Side-chain swaps in a minibinder against a Microvirga DUF6455 family protein

The target was a DUF6455 family protein from unclassified Microvirga, or possibly one domain of it: MGSGSPKEPTLRARSWPRSRWVERQASLFGRMMERVGAQPGATARERFEGGFAAACRRCLACPNATDCGRWLEGGGAGEPPSFCANAAFLNRVRASGTA

The starting design was a 94-residue minibinder: NLEEDINEFIAIIKKILKSAKAKFDRLAEEGEEEEALLMLASMHLYFMTYFRWMLRATKDPEDRKKLKEMADEIIKEIREIMDEAEAKAEEEEN

In silico complex, binder last:
């Protein structure tokens, strides 16, 4: 939305996601991680400290949720799709396995 | 044993929530309420994702039930924090 319009609606912006949006994005992210082979590591601490929180923020701000859902419905797997802001994170996690 | 492992995980998560709540208060005082809400929402997302995987990995029905009860408690706490934060943001718009 950077077309030079001077105004932004106060509550229409995605400034703070509602719980329903959060739950949708959590489902998409969890499914995406499964499809690319990013399984839970041996410890939950590796998940939290390995950039997972930042990845979650990217997913919440993601403008491509519809494309994400379509990719998953279409049987996407392996390499994360190029539209995903978490592609680098997902590639790193799926390649590392364990520490 | 598994009960001790689950309790350890919950204790770690509660420490993370406490730290996040403190960061939210700091950001809100600085006028960065939208950033603070985004941070809380990202925590909501990752705890849901984390518990989803934990429950799928836990086969014993008693362990799953205990984990789900604890997960529901954590998610409820996050929702309450988010509801409070949303109410504050609406007040500032008025």
């Amino acid at each position: 939305m950077g077309s030079g319009s001077p105004k932004e609606p106060t509550l229409r912006a995605r400034s703070w996601p509602r719980s329903r949006w959060v739950e949708r994005q959590a489902s998409l992210f969890g499914r995406m991680m499964e499809r690319v082979g990013a399984q839970p590591g041996a410890t939950a601490r590796e998940r939290f400290e390995g950039g997972f929180a930042a990845a979650c923020r990217r997913c919440l701000a993601c403008p491509n949720a519809t494309d994400c859902g379509r990719w998953l419905e279409g049987g996407g797997a392996g390499e994360p799709p190029s539209f995903c802001a978490n592609a680098a994170f997902l590639n790193r996690v799926r390649a590392s396995g364990t520490a | 044993n598994l009960e001790e492992d689950i309790n350890e995980f919950i204790a770690i998560i509660k420490k993370i929530l406490k730290s996040a709540k403190a960061k939210f208060d700091r950001l809100a005082e600085e006028g960065e309420e939208e950033e603070a809400l985004l941070m809380l929402a990202s925590m909501h997302l990752y705890f849901m994702t984390y518990f989803r995987w934990m429950l799928r990995a836990t086969k014993d029905p008693e362990d799953r039930k205990k984990l789900k009860e604890m997960a529901d408690e954590i998610i409820k706490e996050i929702r309450e924090i988010m509801d409070e934060a949303e109410a504050k943001a609406e007040e500032e718009e008025n």

All structures and outcomes below are model predictions, untested by experiment.

The first mutant, R56D with A89G, was predicted to be neutral, and the starting design remained the current lead. Aspartate gave up the salt bridge from helix 2 to target E34, and glycine removed a helix 3 contact with target W16. Both interactions appeared dispensable here, perhaps offset by new packing of binder E86 against target R18.

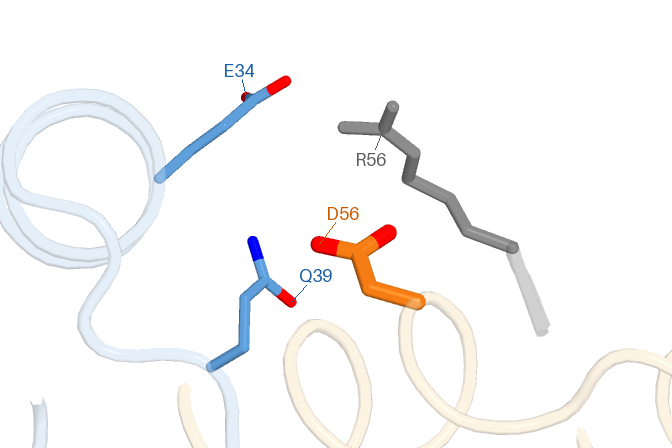
R56D near target E34 and Q39, with the old side chain gray, the new one orange and target residues blue. Here and below, any dashes link polar atoms that lie close in one sampled model; a bond that most other predictions lack is treated as absent in the text.

L38F with N94S improved predicted binding and became the current lead. On helix 2, the larger phenylalanine kept leucine's contact with target P17 and also reached L60. The added nonpolar packing was the likelier cause, since terminal residue 94 had no stable target contact in either form.

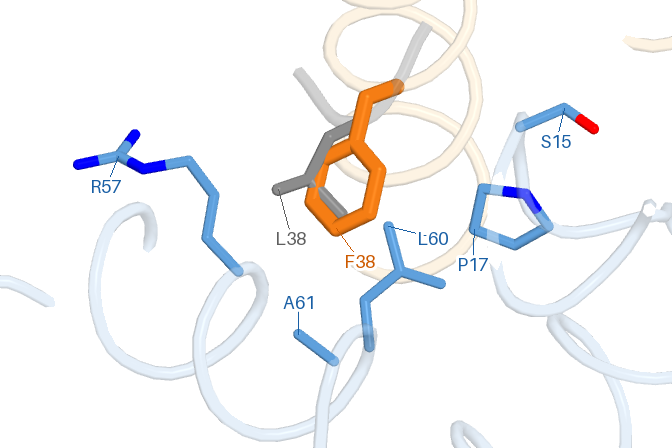
L38F beside target P17, R57 and L60.

A41I with L45E was strongly disfavored by the calculation. In helix 2, A41 had rested against target P17 and L60, and L45 against target Q25, A26, C56, C59 and L60. The mutant could not be placed reliably. Burying a charge in this largely nonpolar patch, crowding it with isoleucine, or both may have been responsible.

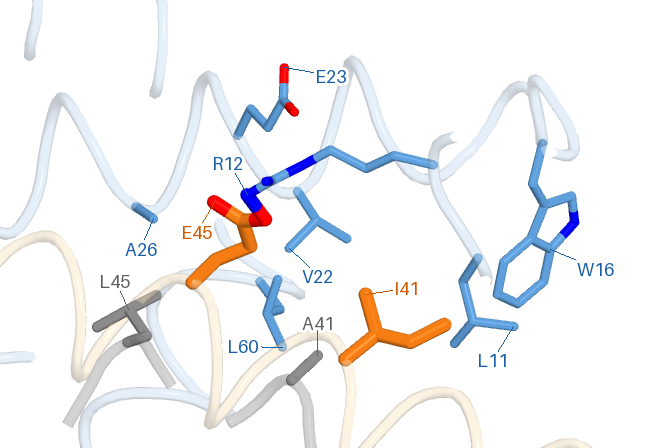
L45E and A41I with target V22, A26 and L60.

R56K with R79K left predicted binding essentially unchanged and was not retained. K79 on helix 3 preserved the salt bridge to target E23, while K56 still touched target E34 but lost its salt bridge. Lysine's positive charge seemed sufficient at position 79.

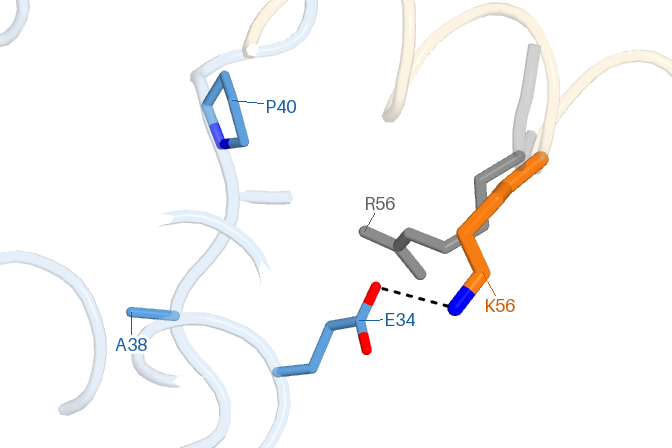
R56K near target E34, A38 and P40.

F9I with Y46L was predicted to be beneficial, and both swaps entered the current lead. Y46 on helix 2 had contacted target F52 and C56; leucine kept these and added F48 and A53. A smaller aliphatic side chain may have fitted this hydrophobic surface better. Position 9 lay outside the interface, although an indirect contribution remained possible.

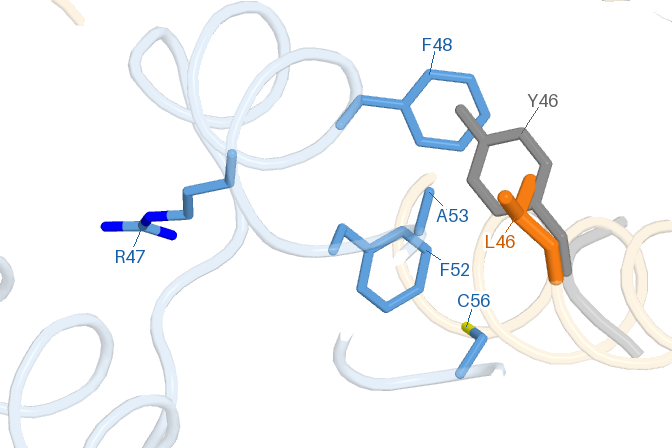
Y46L among target F48, F52, A53 and C56.

Predicted binding was sharply reduced by R52K with W53M. On helix 2, lysine lost arginine's contact with target G30 and its salt bridge to target E34. Methionine kept target M33 and P40 but lost Q39 and R47. Charge and hydrophobicity were conserved, suggesting that reach and shape mattered at one or both sites.

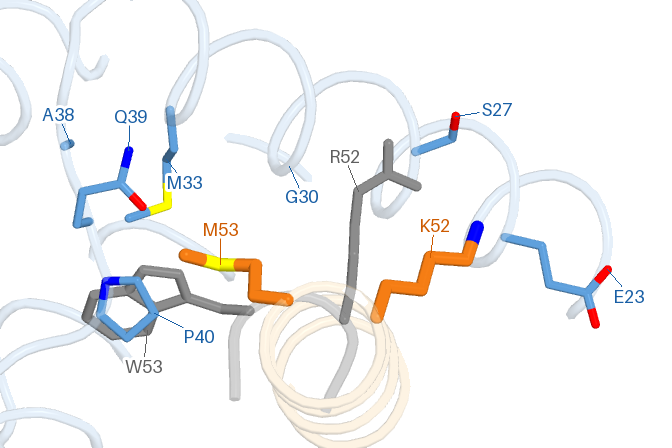
W53M and R52K with target G30, M33, Q39 and P40.

The combination of E8L, I12V and E90D was predicted to be harmful. Shortening I12 on helix 1 removed its packing against target F48, the most direct explanation. Binder E8 had only grazed target R45, and position 90 had no lasting contact before or after.

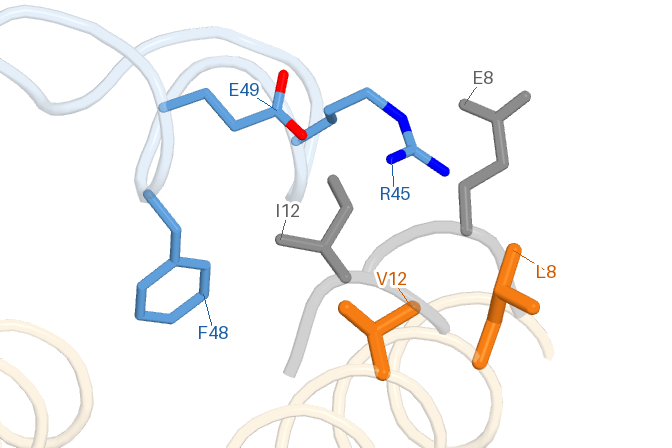
I12V and E8L near target R45, F48 and E49.

The calculation disfavored E34Q with R52Q. The binder's E34, on helix 2, had hydrogen-bonded to target S15 and lain against S15 and W16; glutamine held neither. Binder Q52 lost the salt bridge to the target's E34. Removing either charge could have accounted for the decline.

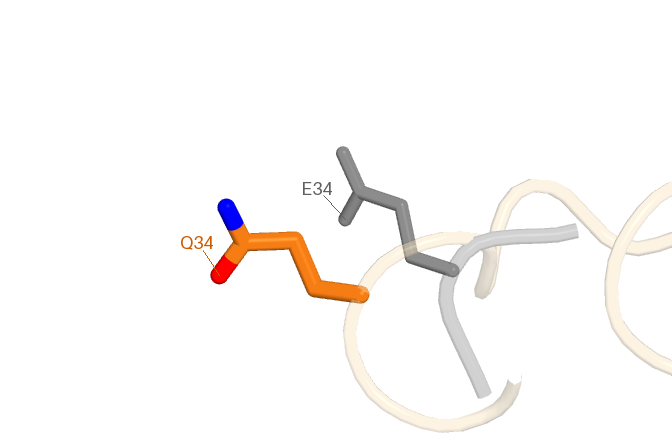
E34Q, with the old binder overlaid on the new pose and no target residue near enough to draw.

Together, L2I, W53S and E90Y reduced predicted binding. Tryptophan had spanned target M33, Q39, P40 and R47, whereas the small serine reached only P40. Binder Y90 gained a contact with target L11, possibly cushioning that loss, and position 2 had scarcely engaged the target.

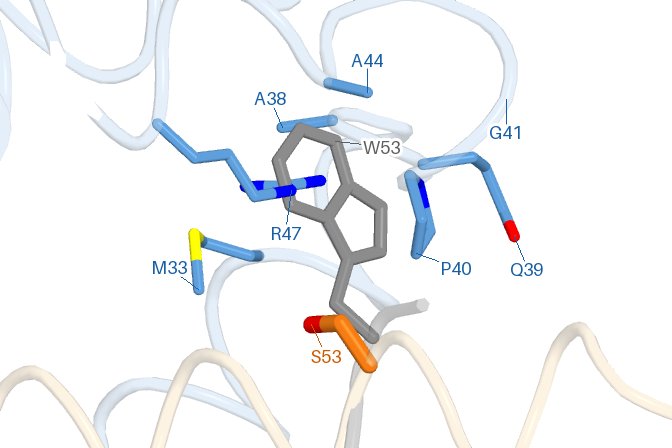
W53S with target M33, Q39, P40 and R47.

W53Y with R79Y was predicted to be highly deleterious. The swaps replaced the broad indole against target M33, Q39, P40 and R47 and removed the charge paired with target E23. No dependable binding geometry emerged, so the new contacts could not be assessed.

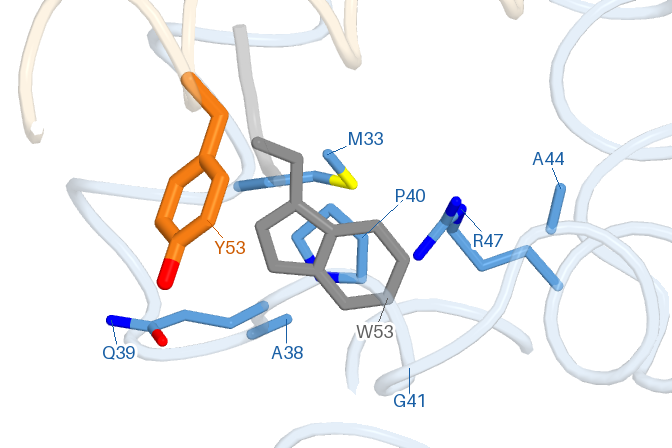
W53Y near target M33, Q39, P40 and R47.

With L37F and F38N, predicted binding was greatly reduced. F37 lost the contact that leucine had made with target W16, while N38 gave up target W16 and P17 and only brushed L60. This stretch of helix 2 appeared to have released the target loop.

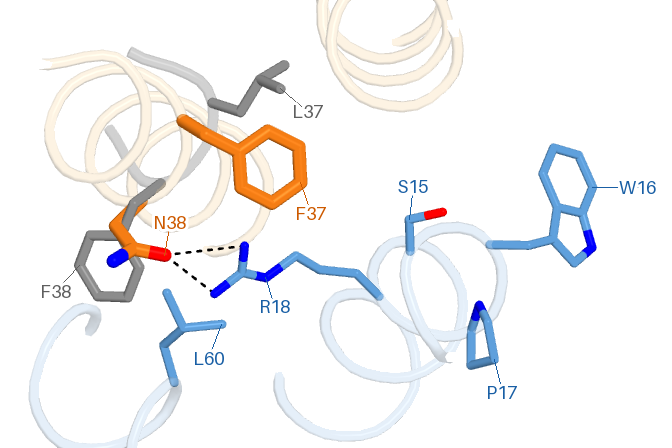
F38N and L37F with target W16, P17 and L60.

E4D with D83E was predicted to be deleterious. D83 on helix 3 had hydrogen-bonded to target S19, and the longer glutamate did not, suggesting a need for precise side-chain length. Binder E4 had made only marginal contact with target A42, which aspartate lacked.

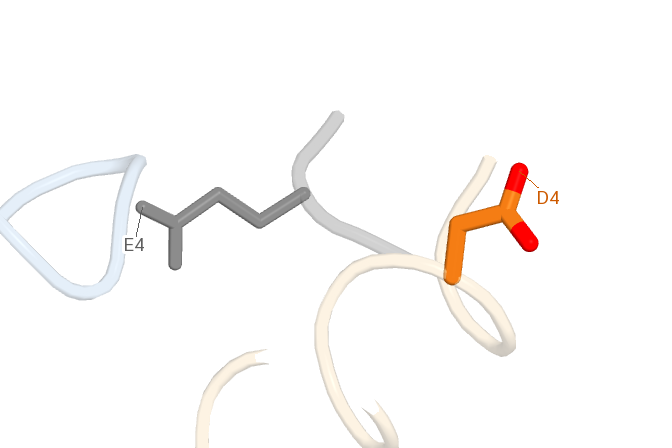
E4D, with the old binder superposed on the new pose and no target residue within drawing range.

The mutant carrying I13V, F38N and L45I was favored by the calculation and became the current lead. V13 on helix 1 gained contact with target F48, and I45 preserved leucine's packing against target Q25, A26, C56 and L60. N38 lost target P17 and L60 but kept W16 and hydrogen-bonded to the backbone of S15. Binder F47 and M54 also engaged target F48 and R47, respectively. No single swap could be credited, but F38N was evidently acceptable in this setting, where L37 was intact.

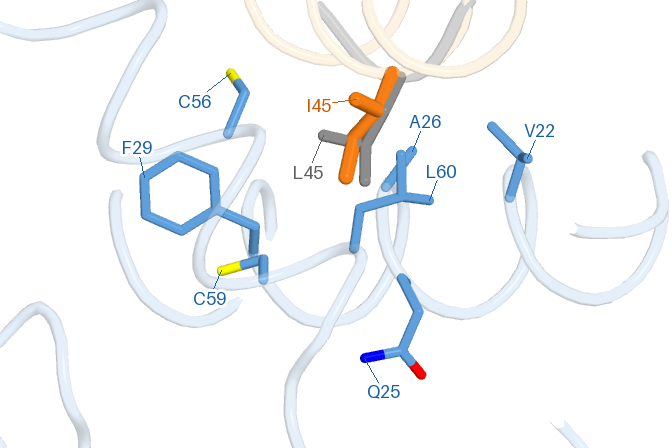
L45I among target Q25, A26, C56 and L60.

I12V with R79H was predicted to be very harmful. Valine retained target F48 but lost A44. Histidine, shorter than arginine and mostly uncharged, lost the salt bridge to target E23. Either loss could have contributed, as I12V had also appeared in an earlier disfavored mutant.

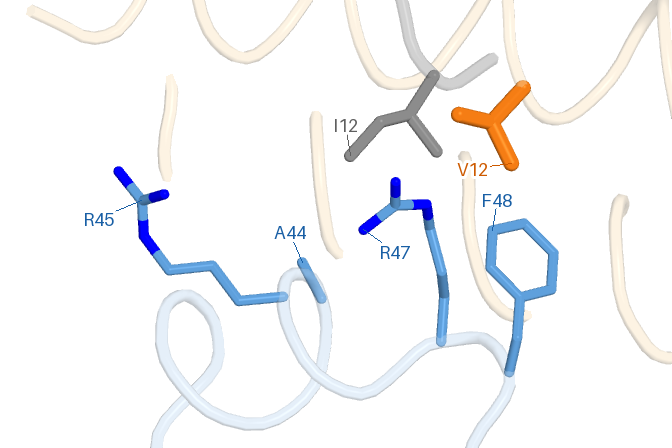
I12V beside target A44 and F48.

L37F with R52K markedly reduced predicted binding. F37 stayed against target W16 this time, but K52 lost target G30 and E34, including the salt bridge. Binder I12 and I16 also lost target A44 and F48, respectively. The contacts pointed toward R52K, although neither swap had been tested alone.

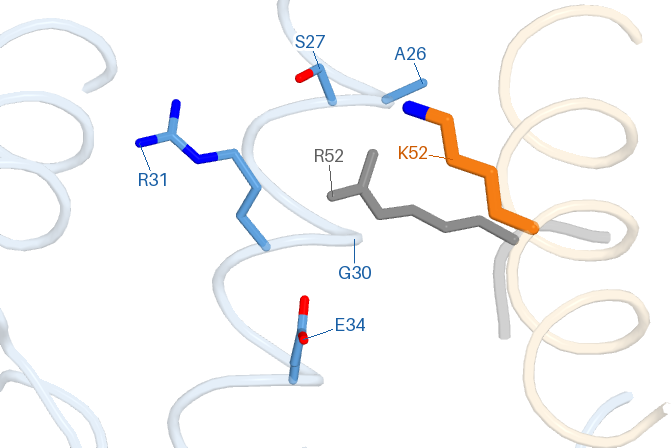
R52K near target S27, G30 and E34.

The calculation strongly disfavored the combination of F47N, R52K and W53M. Polar N47 no longer met target F48, K52 disengaged from target G30 and E34, and M53 kept target M33, Q39 and P40 but lost A38 and F52. Binder V13 and Y50 also parted from target F48, suggesting a wider loosening of the hydrophobic cluster.

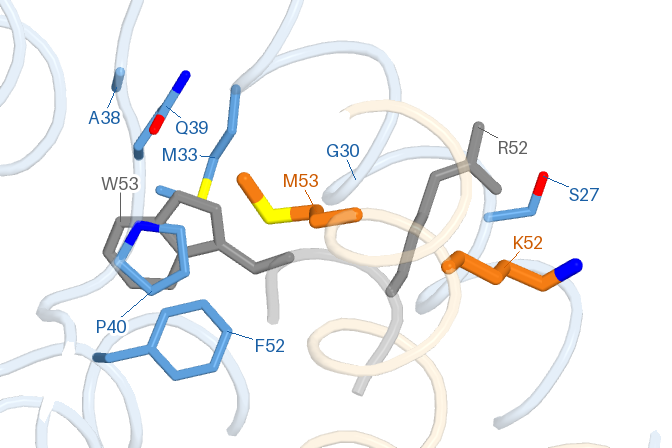
W53M and R52K with target G30, M33, A38 and F52.

H44F with Y50F was predicted to be strongly deleterious. On helix 2, F44 still lay against target S19, V22 and E23 but could not supply histidine's hydrogen bond to E23. F50 kept target R47 while losing F48 and F52, and helix 1 shed contacts with target A44 and F48. New interactions with target R18 apparently did not compensate.

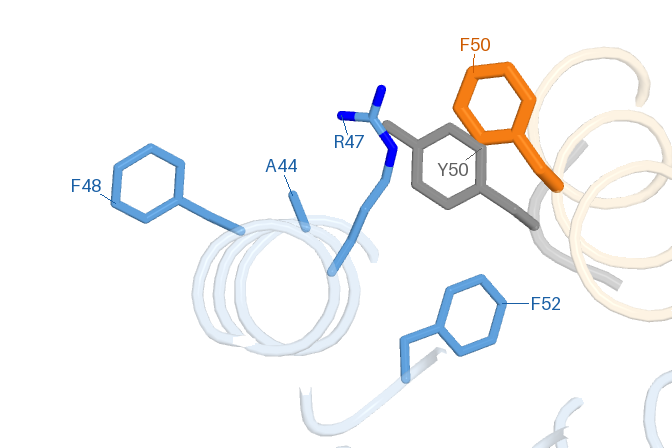
Y50F beside target R47, F48 and F52.

Predicted binding was much reduced by M48V, R56L and M82L together. On helix 2, the shorter V48 kept target A26 but lost E23. The salt bridges from binder positions 56 and 52 to target E34 both disappeared, while position 82 remained peripheral. Earlier tolerance of R56 swaps suggested that the losses at 48 or 52 mattered more.

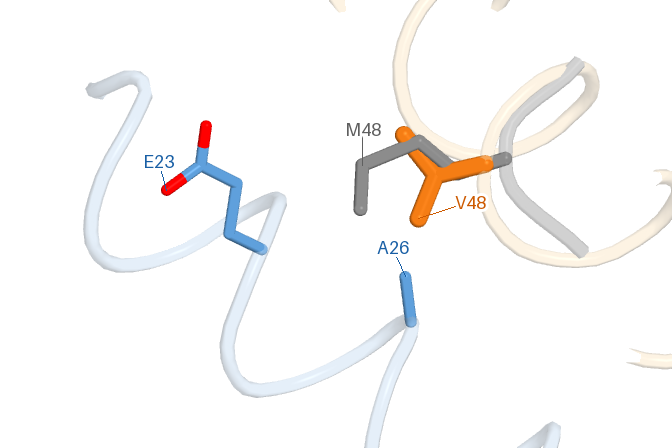
M48V with target E23 and A26.

I12L, L46P and Y50W were jointly predicted to be severely harmful. All three original residues had packed around target F48, and the mutant yielded no trustworthy pose. Proline probably disrupted helix 2, although crowding by tryptophan or altered packing at position 12 could have contributed.

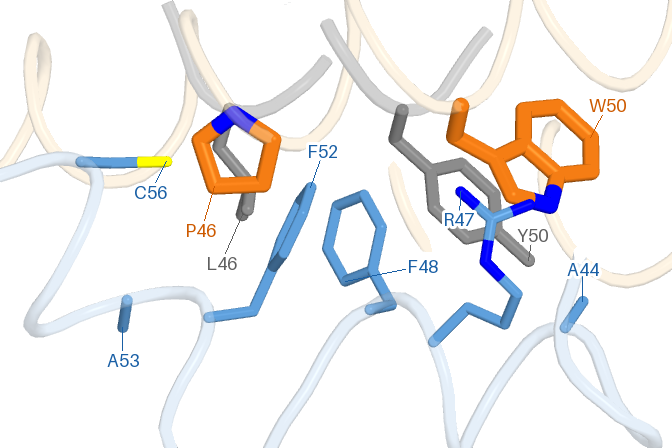
L46P and Y50W near target F48, F52, A53 and C56.

The best design carried F9I, I13V, L38N, L45I, Y46L and N94S. Its interface was modelled with confidence, and its predicted binding was greatly improved over the start: NLEEDINEIIAIVKKILKSAKAKFDRLAEEGEEEEALNMLASMHILFMTYFRWMLRATKDPEDRKKLKEMADEIIKEIREIMDEAEAKAEEEES

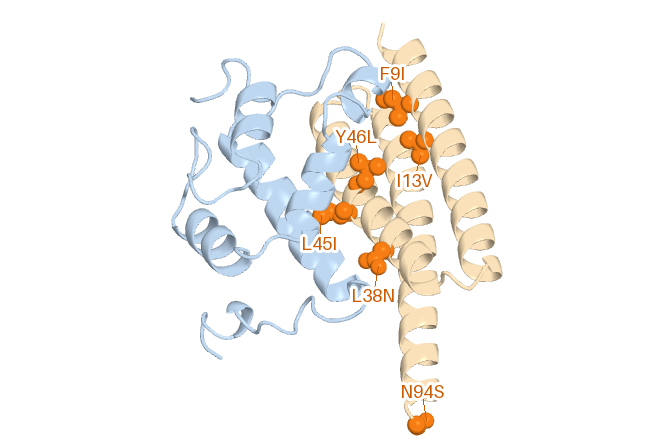
The final complex, with the target pale blue, the binder pale orange and side chains that differ from the start as orange spheres.

Overall, the predictions favored a hydrophobic interface centered on binder helix 2. Aliphatic residues at 45 and 46 suited the surface formed by target A26, F52, C56 and L60, while binder I12, V13, I16, F47 and Y50 gathered around target F48. Tryptophan at 53 covered target M33 and the A38 to P40 loop, and methionine at 48 reached target E23 and A26. Leucine at 37 met target W16, and position 38 accommodated either an aromatic ring or, in a suitable background, a hydrogen-bonding asparagine.

Around this core, the predictions favored specific polar partners: arginine at 52 for target E34, arginine or lysine at 79 and histidine at 44 for target E23, glutamate at 34 for target S15, and aspartate at 83 for target S19. R56 appeared more replaceable. Disfavored mutants included those that put a charge at 45 or proline at 46, shrank I12, M48 or W53, enlarged L37, or replaced R52 even with lysine. Because every mutant combined swaps, these position-specific preferences remained inferences.